Recognition of a Cro/CI family regulator by a nanobody

The target was a Cro/CI family transcriptional regulator from Actinomycetes, or possibly one domain of it.

Target sequence: MKIQWRLRMAAAQREVWTGTELRRLLAEKAGLELSSASVSALFTKEPSQVKMTTLAALCTALDCSPNDLIEVDTTPVERPVAPPRAVADLPKAASAHGRSMPPL

Starting nanobody (VHH): QVQLQESGGGLVQAGGSLRLSCAASGTGFIIILGGWYRQAPGKEREFVAAIDDDDNTLYADSVKGRFTISRDNAKNTVYLQMNSLKPEDTAVYYCAVLVLYLDTGELAAYWGQGTQVTVSS

Predicted structure:
């Protein structure tokens, strides 16, 4: 995972220690109504995704910036190298996308 | 259910060191976030430091390089090592913990009663 979710640390910096407190701040300061289960999950788990509007609301609720909520590892990922082929045909130009593509 | 026992406060001369401890008593939980706050007379309570269950830490700018937060999972204890103390560090220090109860998966936050730290010039 190249992203660290730091909501608990950002919340602690602002003396917010429970999902109940965060839910109240989201509603009062950002106008965002989330279920208690949704807020608890944000507070206890690393989400695989988050809506941009939810991210903005969290920043408003906690008076913080996105960098307080997210730390990103920008180290490049090494791609696996396929074994050499018996023929040197690597420059096969294919603009393949998710559907079937016509040949070339 | 969880009770916090703070210790290690007291009077120290400027430049000195103190180590605060915050021990959580009870069973059936783990600490997933620990933190320290302080409040000087006539001032608002302020954040000092926090540590999570992966040992990531965060410090207030005023204490970076001088204070170190740590934890001991076996003892359910959070520590604050305070070095190079200054008179402006004089305050009541409060610990806080966020616990996860193992049987229910519920979260609860607990606060200590505070321990006085006084740094004389």
């Amino acid at each position: 995972m190249k992203i660290q979710w730091r909501l608990r640390m950002a919340a602690a910096q602002r003396e917010v220690w429970t999902g109940t407190e965060l839910r109240r701040l989201l509603a009062e300061k950002a106008g965002l109504e989330l279920s208690s289960a949704s807020v608890s999950a944000l507070f206890t788990k690393e989400p695989s995704q988050v809506k941009m509007t939810t991210l903005a609301a969290l920043c408003t609720a906690l008076d913080c910036s996105p960098n307080d909520l997210i730390e990103v590892d920008t180290t490049p990922v090494e791609r696996p190298v396929a074994p050499p082929r018996a023929v040197a045909d690597l420059p096969k130009a294919a603009s393949a996308h998710g559907r079937s593509m016509p040949p070339l | 259910q969880v009770q916090l026992q703070e210790s290690g406060g007291g009077l120290v001369q400027a430049g000195g060191s103190l180590r605060l401890s915050c021990a959580a008593s009870g069973t059936g939980f783990i600490i997933i976030l620990g933190g320290w706050y302080r409040q000087a007379p006539g001032k608002e309570r302020e954040f000092v430091a926090a540590i999570d269950d992966d040992d990531n830490t965060l410090y207030a700018d005023s204490v970076k390089g001088r204070f170190t937060i740590s934890r001991d999972n076996a003892k359910n204890t959070v520590y604050l090592q305070m070095n190079s103390l200054k008179p402006e560090d004089t305050a009541v220090y409060y610990c806080a913990v966020l616990v996860l109860y193992l049987d229910t998966g519920e979260l609860a936050a607990y606060w200590g009663q505070g321990t006085q730290v006084t740094v004389s010039s």

The site lay around the target's helical Arg8, Met9, Ala12 and Gln13 and its loop residues Glu15 and Trp17. The binder met it with all three complementarity-determining regions (CDRs) and with framework residues Tyr37, Arg45, Phe47 and Trp111. Numbering is sequential along each chain and follows no antibody scheme.

All structures and binding outcomes described here were computed rather than measured. Each step mutated the incumbent, the best binder so far, and only mutations that improved on it were carried forward.

Scoring of p.Asp53Trp placed its predicted binding level with the starting design. In CDR2, Asp53 had formed a salt bridge with target Arg8, whereas tryptophan only grazed Arg8 and Thr44. Binder Ile32 also lost its hold on Arg8, and Asp54 came near the like-charged target Glu46. A new salt bridge from binder Asp52 to Arg8 and a backbone hydrogen bond from Thr57 to target Arg6 may have compensated.

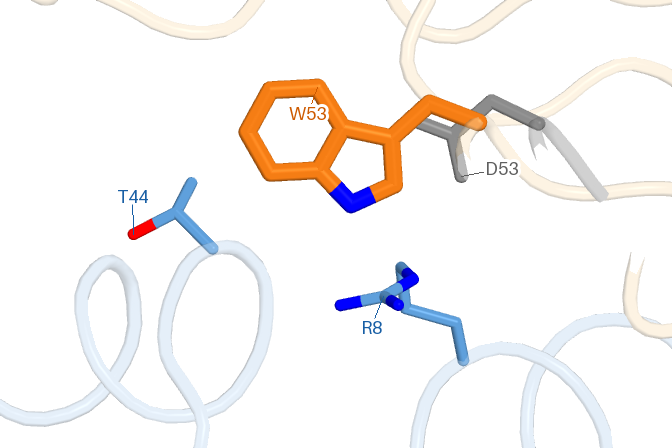
p.Asp53Trp, with the old side chain in gray, the new in orange, and target Arg8 and Thr44 in blue. Only one of the repeated predictions is pictured each time, with dashes for its possible hydrogen bonds; only those that persist from model to model count as bonds in the text.

The p.Ile32Gln + p.Leu33Tyr mutant looked like a setback in the predictions. In CDR1, Gln32 hydrogen-bonded to target Arg8 but lacked the isoleucine's packing. Tyr33 kept the leucine's contact with target Trp17 while trading Arg8 for Met9 and Ala12. Binder Tyr37 lost its hydrogen bond to Trp17, Phe47 its contact with Ala12, and Asp53 its salt bridge, suggesting that the pair unsettled the surrounding interface.

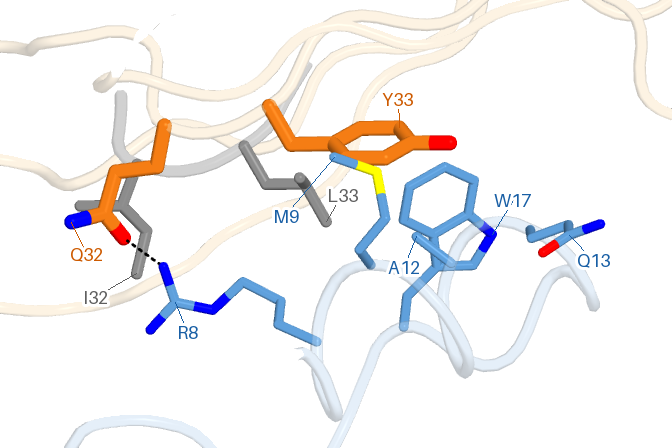
p.Ile32Gln + p.Leu33Tyr beside target Arg8, Met9, Ala12, Gln13 and Trp17.

For the binder carrying p.Asn56Tyr, predicted association was favored, and it became the incumbent. The CDR2 asparagine had only brushed target Gln4 and Met9, but the tyrosine lay against Arg6, Met9 and Glu71. Binder Asp52 gained salt bridges to target Arg6 and Arg8, and Asp54 one to Arg6, although Ile32 lost its backbone hydrogen bond. The broad ring probably helped seat this acidic loop against the arginines.

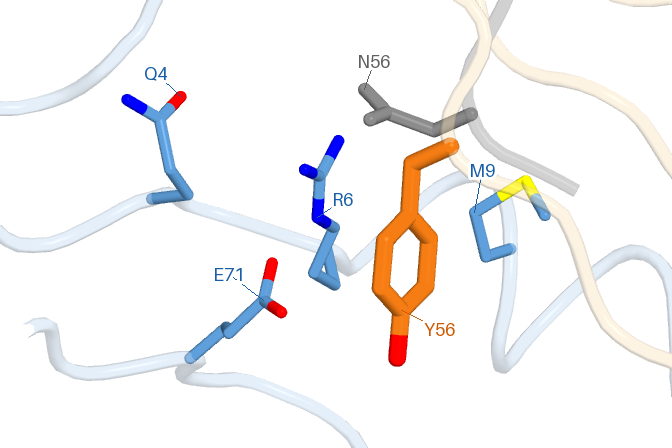
p.Asn56Tyr among target Gln4, Arg6, Met9 and Glu71.

Versus the new incumbent, p.Tyr56Gly was predicted to bind worse. Without a side chain, the position kept only a faint contact with target Met9. The salt bridges from binder Asp52 to Arg8 and Asp54 to Arg6 also disappeared, consistent with the ring supporting its neighbors.

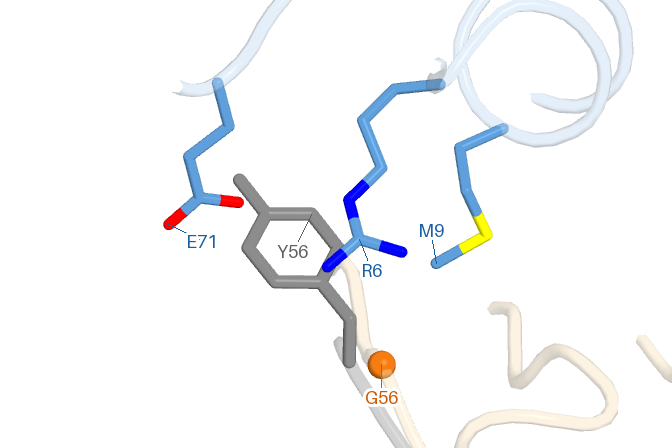
p.Tyr56Gly with target Arg6, Met9 and Glu71.

The calculations placed p.Asp53Ser + p.Asp55Gly level with the incumbent. Serine gave up the salt bridge to target Arg8, while binder position 55 had no lasting contact before or after. The bridge may have been dispensable because binder Asp52 also paired with that arginine.

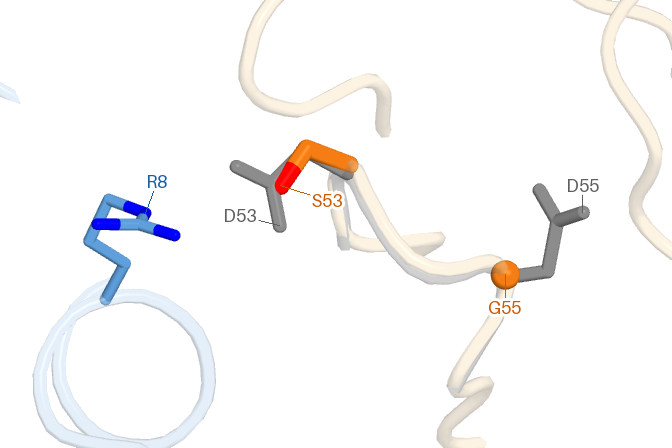
p.Asp53Ser + p.Asp55Gly near target Arg8.

The p.Ile32Leu mutant looked like a wash in the modelling. Both isomers rested against target Arg8, so moving the branch of this CDR1 side chain apparently mattered little.

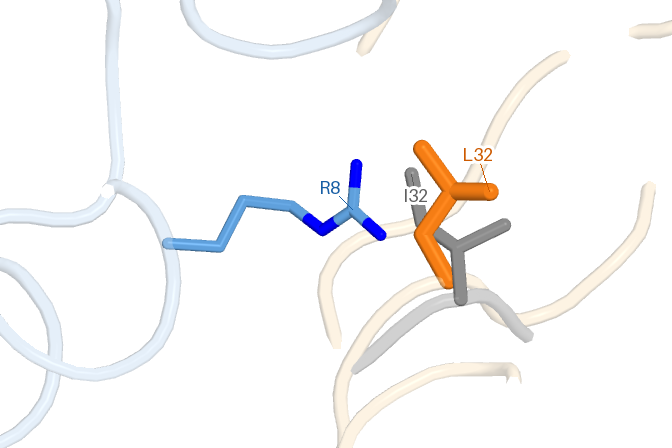
p.Ile32Leu beside target Arg8.

With p.Tyr56Gln, computed association was disfavored relative to the incumbent. Glutamine settled on target Gln4 in place of Arg6, Met9 and Glu71. Binder Asp52 lost both salt bridges and Ala50 left Met9. New contacts from binder Ile32 to Arg8 and Leu33 to Met9 evidently did not make up for replacing the ring with a flexible polar chain.

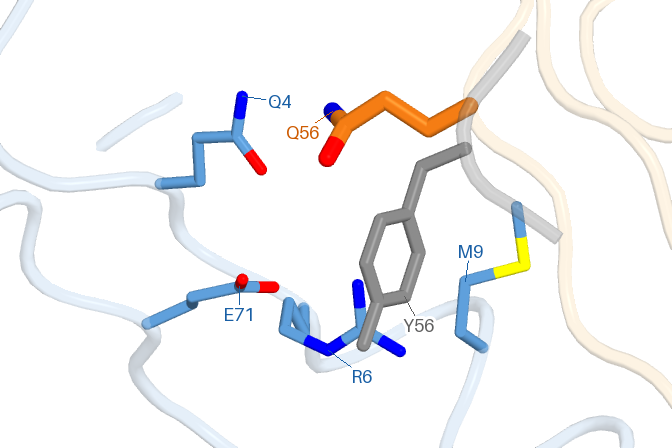
p.Tyr56Gln among target Gln4, Arg6, Met9 and Glu71.

Against the incumbent, p.Leu98Asp was expected to bind more weakly. This CDR3 position touched target Trp17 with either side chain, but binder Asp52 lost its salt bridge to Arg8. A carboxylate is costly to remove from water and probably made a poorer partner for the indole ring than leucine did.

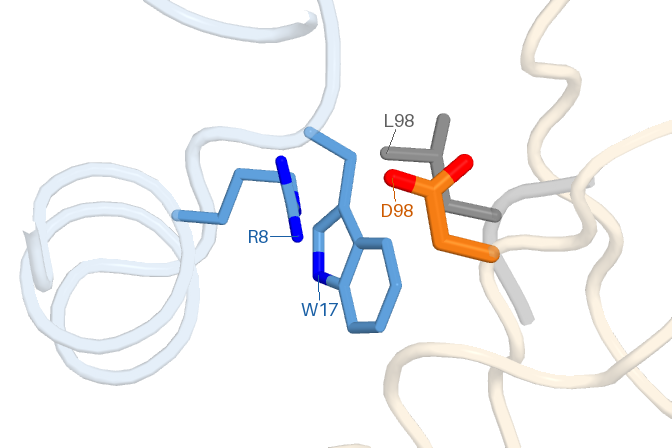
p.Leu98Asp with target Arg8 and Trp17.

Scoring of p.Ala108Asp put its predicted binding alongside the incumbent's. Neither side chain had a persistent contact with the target, which may explain why a charge was tolerated at this CDR3 position.

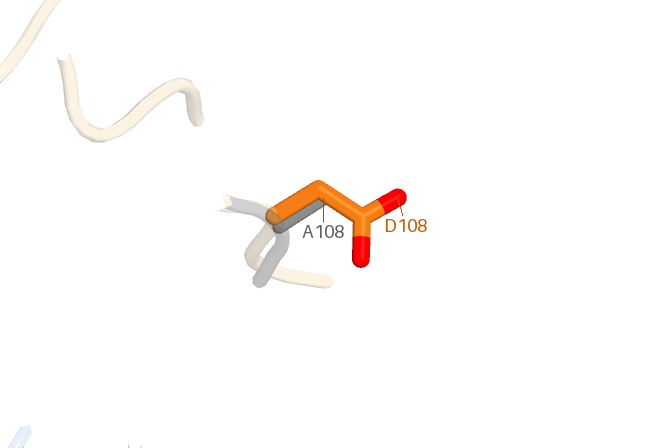
p.Ala108Asp, with no target residue near enough to be drawn.

The p.Ile32Leu + p.Thr57Val mutant looked neither better nor worse in the predictions. Leu32 made lighter contact with target Arg8 than isoleucine had, and position 57 in CDR2 merely skimmed target Met9, with or without its hydroxyl group.

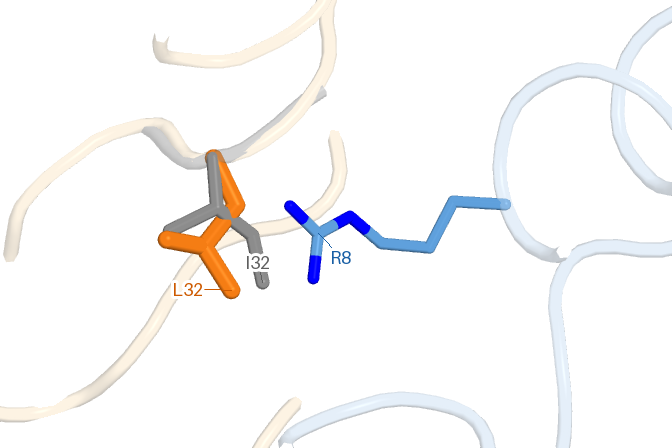
The p.Ile32Leu mutation near target Arg8.

For the binder carrying p.Ala109Leu, modelled association was less favorable than for the incumbent. Both residues at this CDR3 position lay against target Trp17. Leucine may have been too bulky there, but the contacts did not explain the result.

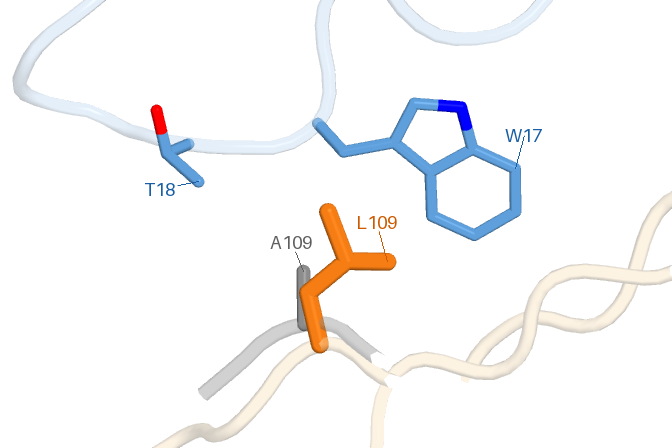
p.Ala109Leu beside target Trp17 and Thr18.

Versus the incumbent, p.Leu107Glu was predicted to bind better, and it was carried forward with Tyr56. The CDR3 leucine had leaned on target Phe43 and Thr44. Glutamate lay along Ser40 and Thr44 and hydrogen-bonded to Ser40, while binder Ile32 and Leu100 also gained contact with Thr44. This hydroxyl-bearing helical surface appeared to suit a side chain that could accept a hydrogen bond as well as pack.

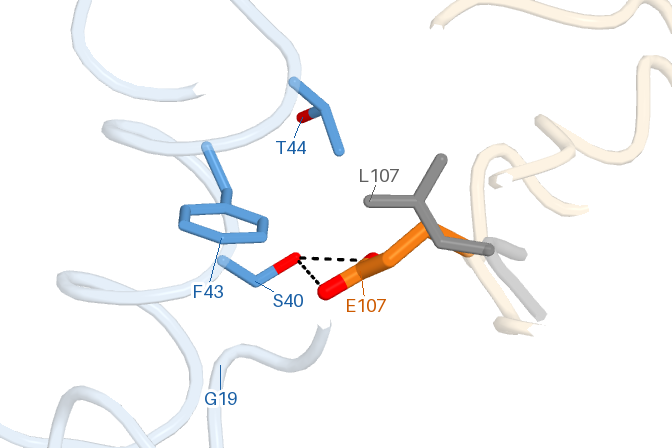
p.Leu107Glu among target Gly19, Ser40, Phe43 and Thr44.

The calculations placed p.Ile32Leu + p.Leu33Ser above that incumbent, and both mutations were kept. Leu32 retained contact with target Arg8 and Thr44, though not the backbone hydrogen bond to Arg8 that Ile32 had by then regained. Where Leu33 had pressed on target Arg8 and Trp17, serine scarcely reached them or Met9, and binder Leu98 now met Arg8. The smaller residue may have let its neighbors settle closer. Leu32 alone had been neutral on an earlier incumbent, but Ser33 was never tested alone, so the credit belonged to the pair.

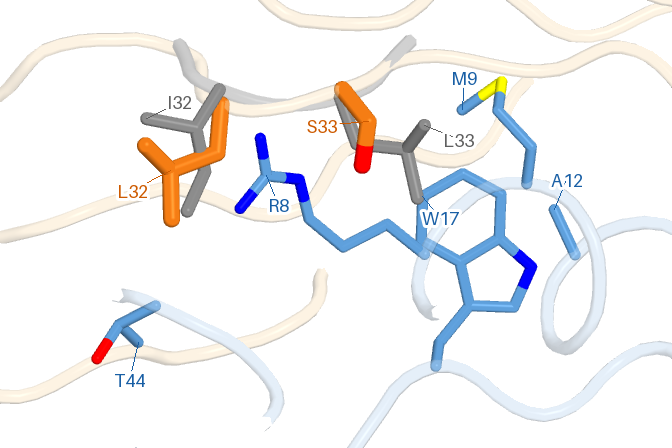
p.Ile32Leu + p.Leu33Ser with target Arg8, Met9, Ala12, Trp17 and Thr44.

The p.Tyr56Leu mutant looked like a loss in predicted binding. Leucine still touched target Arg6 and Met9 but no longer reached Glu71, and binder Asp52 and Asp54 both lost their salt bridges to Arg6. Hydrophobicity alone seemed insufficient at this position.

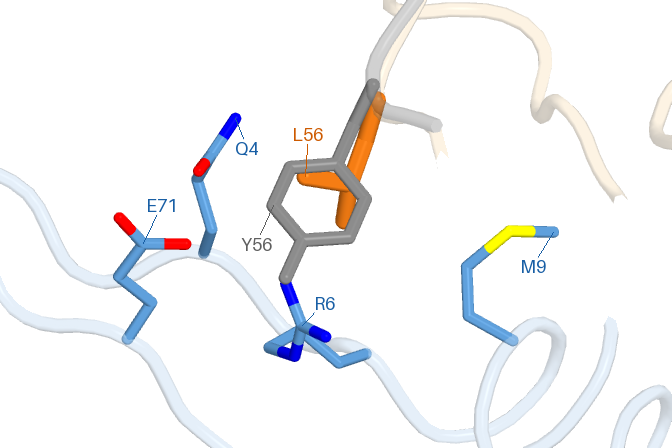
p.Tyr56Leu among target Gln4, Arg6, Met9 and Glu71.

With p.Tyr56Phe, computed association was on par with the incumbent, which kept its tyrosine. Phenylalanine preserved the contacts with target Arg6, Met9 and Glu71. Set beside asparagine, glycine, glutamine and leucine, it implied that the flat aromatic ring mattered and the hydroxyl added little.

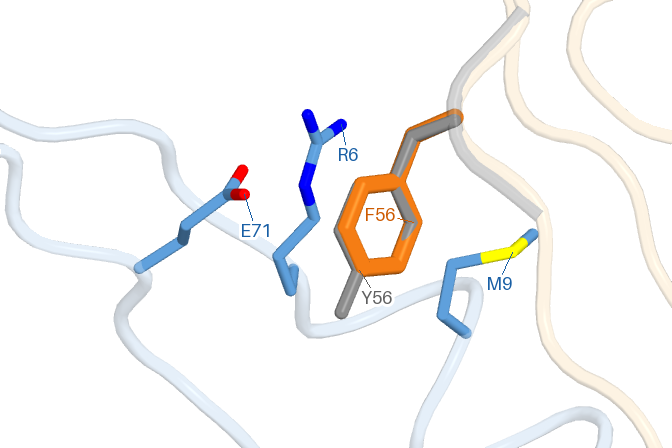
p.Tyr56Phe beside target Arg6, Met9 and Glu71.

Compared with the incumbent, p.Leu58Val was expected to bind equally well. The shorter CDR2 side chain still reached target Met9 and Gln13, so either branched hydrocarbon seemed adequate.

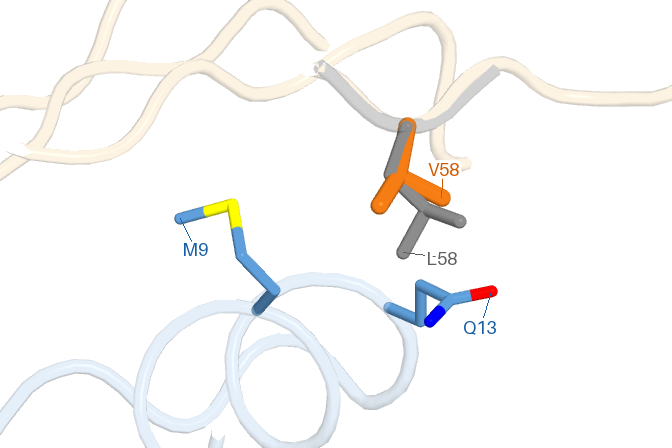
p.Leu58Val with target Met9 and Gln13.

Scoring of p.Ala50Phe + p.Asp54Ile placed its predicted binding far below the incumbent's. In CDR2, Ala50 had touched only target Met9, whereas phenylalanine also met Arg8, Ala12 and Trp17. Ile54 forfeited the aspartate's salt bridge to target Arg6 and found no stable partner. Binder Asp52 lost its own bridge to Arg6, Leu32 left Arg8, and Phe47 left Ala12. Crowding by the ring, removal of the charge, or both could have been responsible.

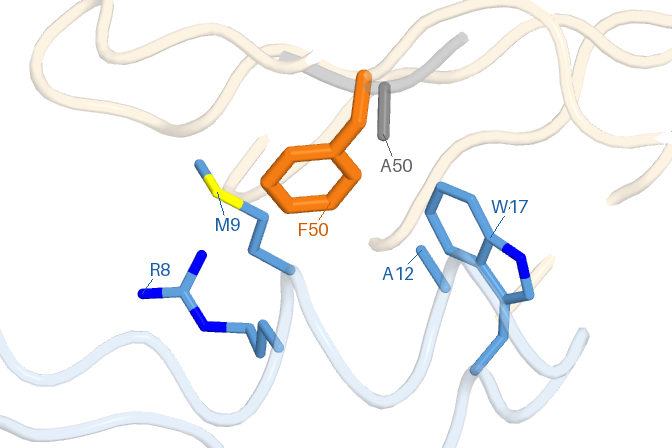
p.Ala50Phe among target Arg8, Met9, Ala12 and Trp17.

The p.Gly35Arg mutant looked like a large setback in the modelling. The CDR1 glycine had sat just within reach of target Trp17. Arginine hydrogen-bonded to the backbone of target Arg8 and Val16 and touched Ala12, and binder Glu107 gained a hydrogen bond to the backbone of target Gly19. However, binder Tyr37 lost its hydrogen bond to Trp17, Leu98 came away from that ring, and Trp111 left target Glu15. The long charged chain probably displaced interactions worth more than those it made.

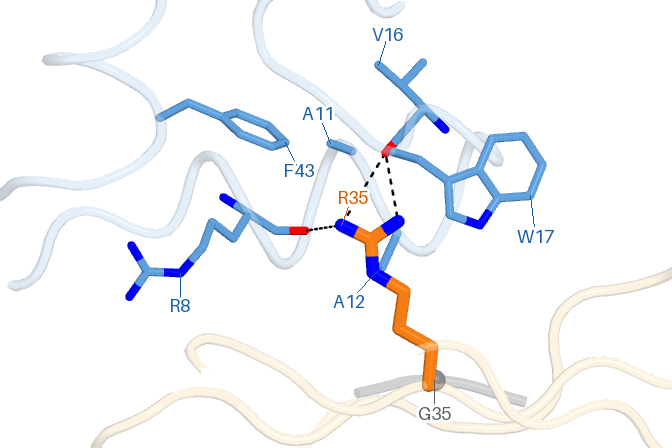
p.Gly35Arg with target Arg8, Ala11, Ala12, Val16, Trp17 and Phe43.

The best design overall carried p.Ile32Leu + p.Leu33Ser + p.Asn56Tyr + p.Leu107Glu. It was predicted to bind far better than the starting nanobody, and its interface was modelled with confidence.

Final sequence: QVQLQESGGGLVQAGGSLRLSCAASGTGFIILSGGWYRQAPGKEREFVAAIDDDDYTLYADSVKGRFTISRDNAKNTVYLQMNSLKPEDTAVYYCAVLVLYLDTGEEAAYWGQGTQVTVSS

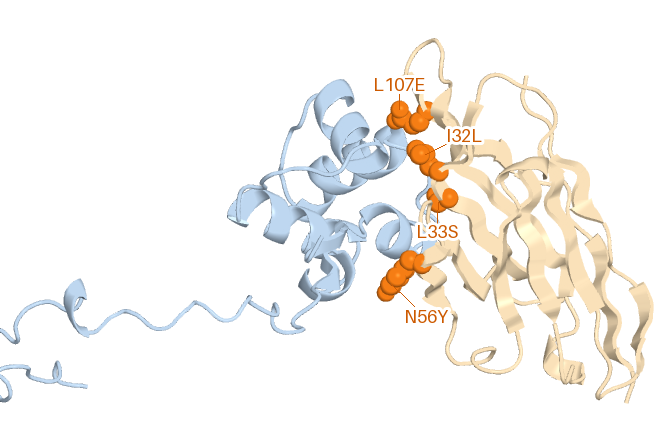
The final complex, with the target in pale blue, the binder in pale orange, and side chains that differ from the start as orange spheres.

Against this target, the predictions favored an aromatic ring, tyrosine or phenylalanine, at binder position 56 to span target Arg6, Met9 and Glu71. Beside it, binder Asp52 and Asp54 paired with the target's arginines, while Asp53 appeared replaceable. They also favored glutamate at binder position 107, facing target Ser40 and Thr44, and leucine at 32 together with a small serine at 33. Leucine or valine served at 58.

Target Trp17 was surrounded by the binder's largely nonpolar Ala96, Leu98, Ala109, Tyr37 and Trp111. In the framework, Arg45 paired with target Glu15 and Phe47 covered Ala12 and Gln13, although no step tested the framework residues. The predictions disfavored a nonaromatic residue at 56, aspartate at 98, leucine at 109 and the combination of Gln32 with Tyr33. They weighed most heavily against arginine at 35 and Phe50 with Ile54. Every variant that added bulk beside Trp17 fared worse, even when it made new contacts, so the predictions favored keeping the small residues there small.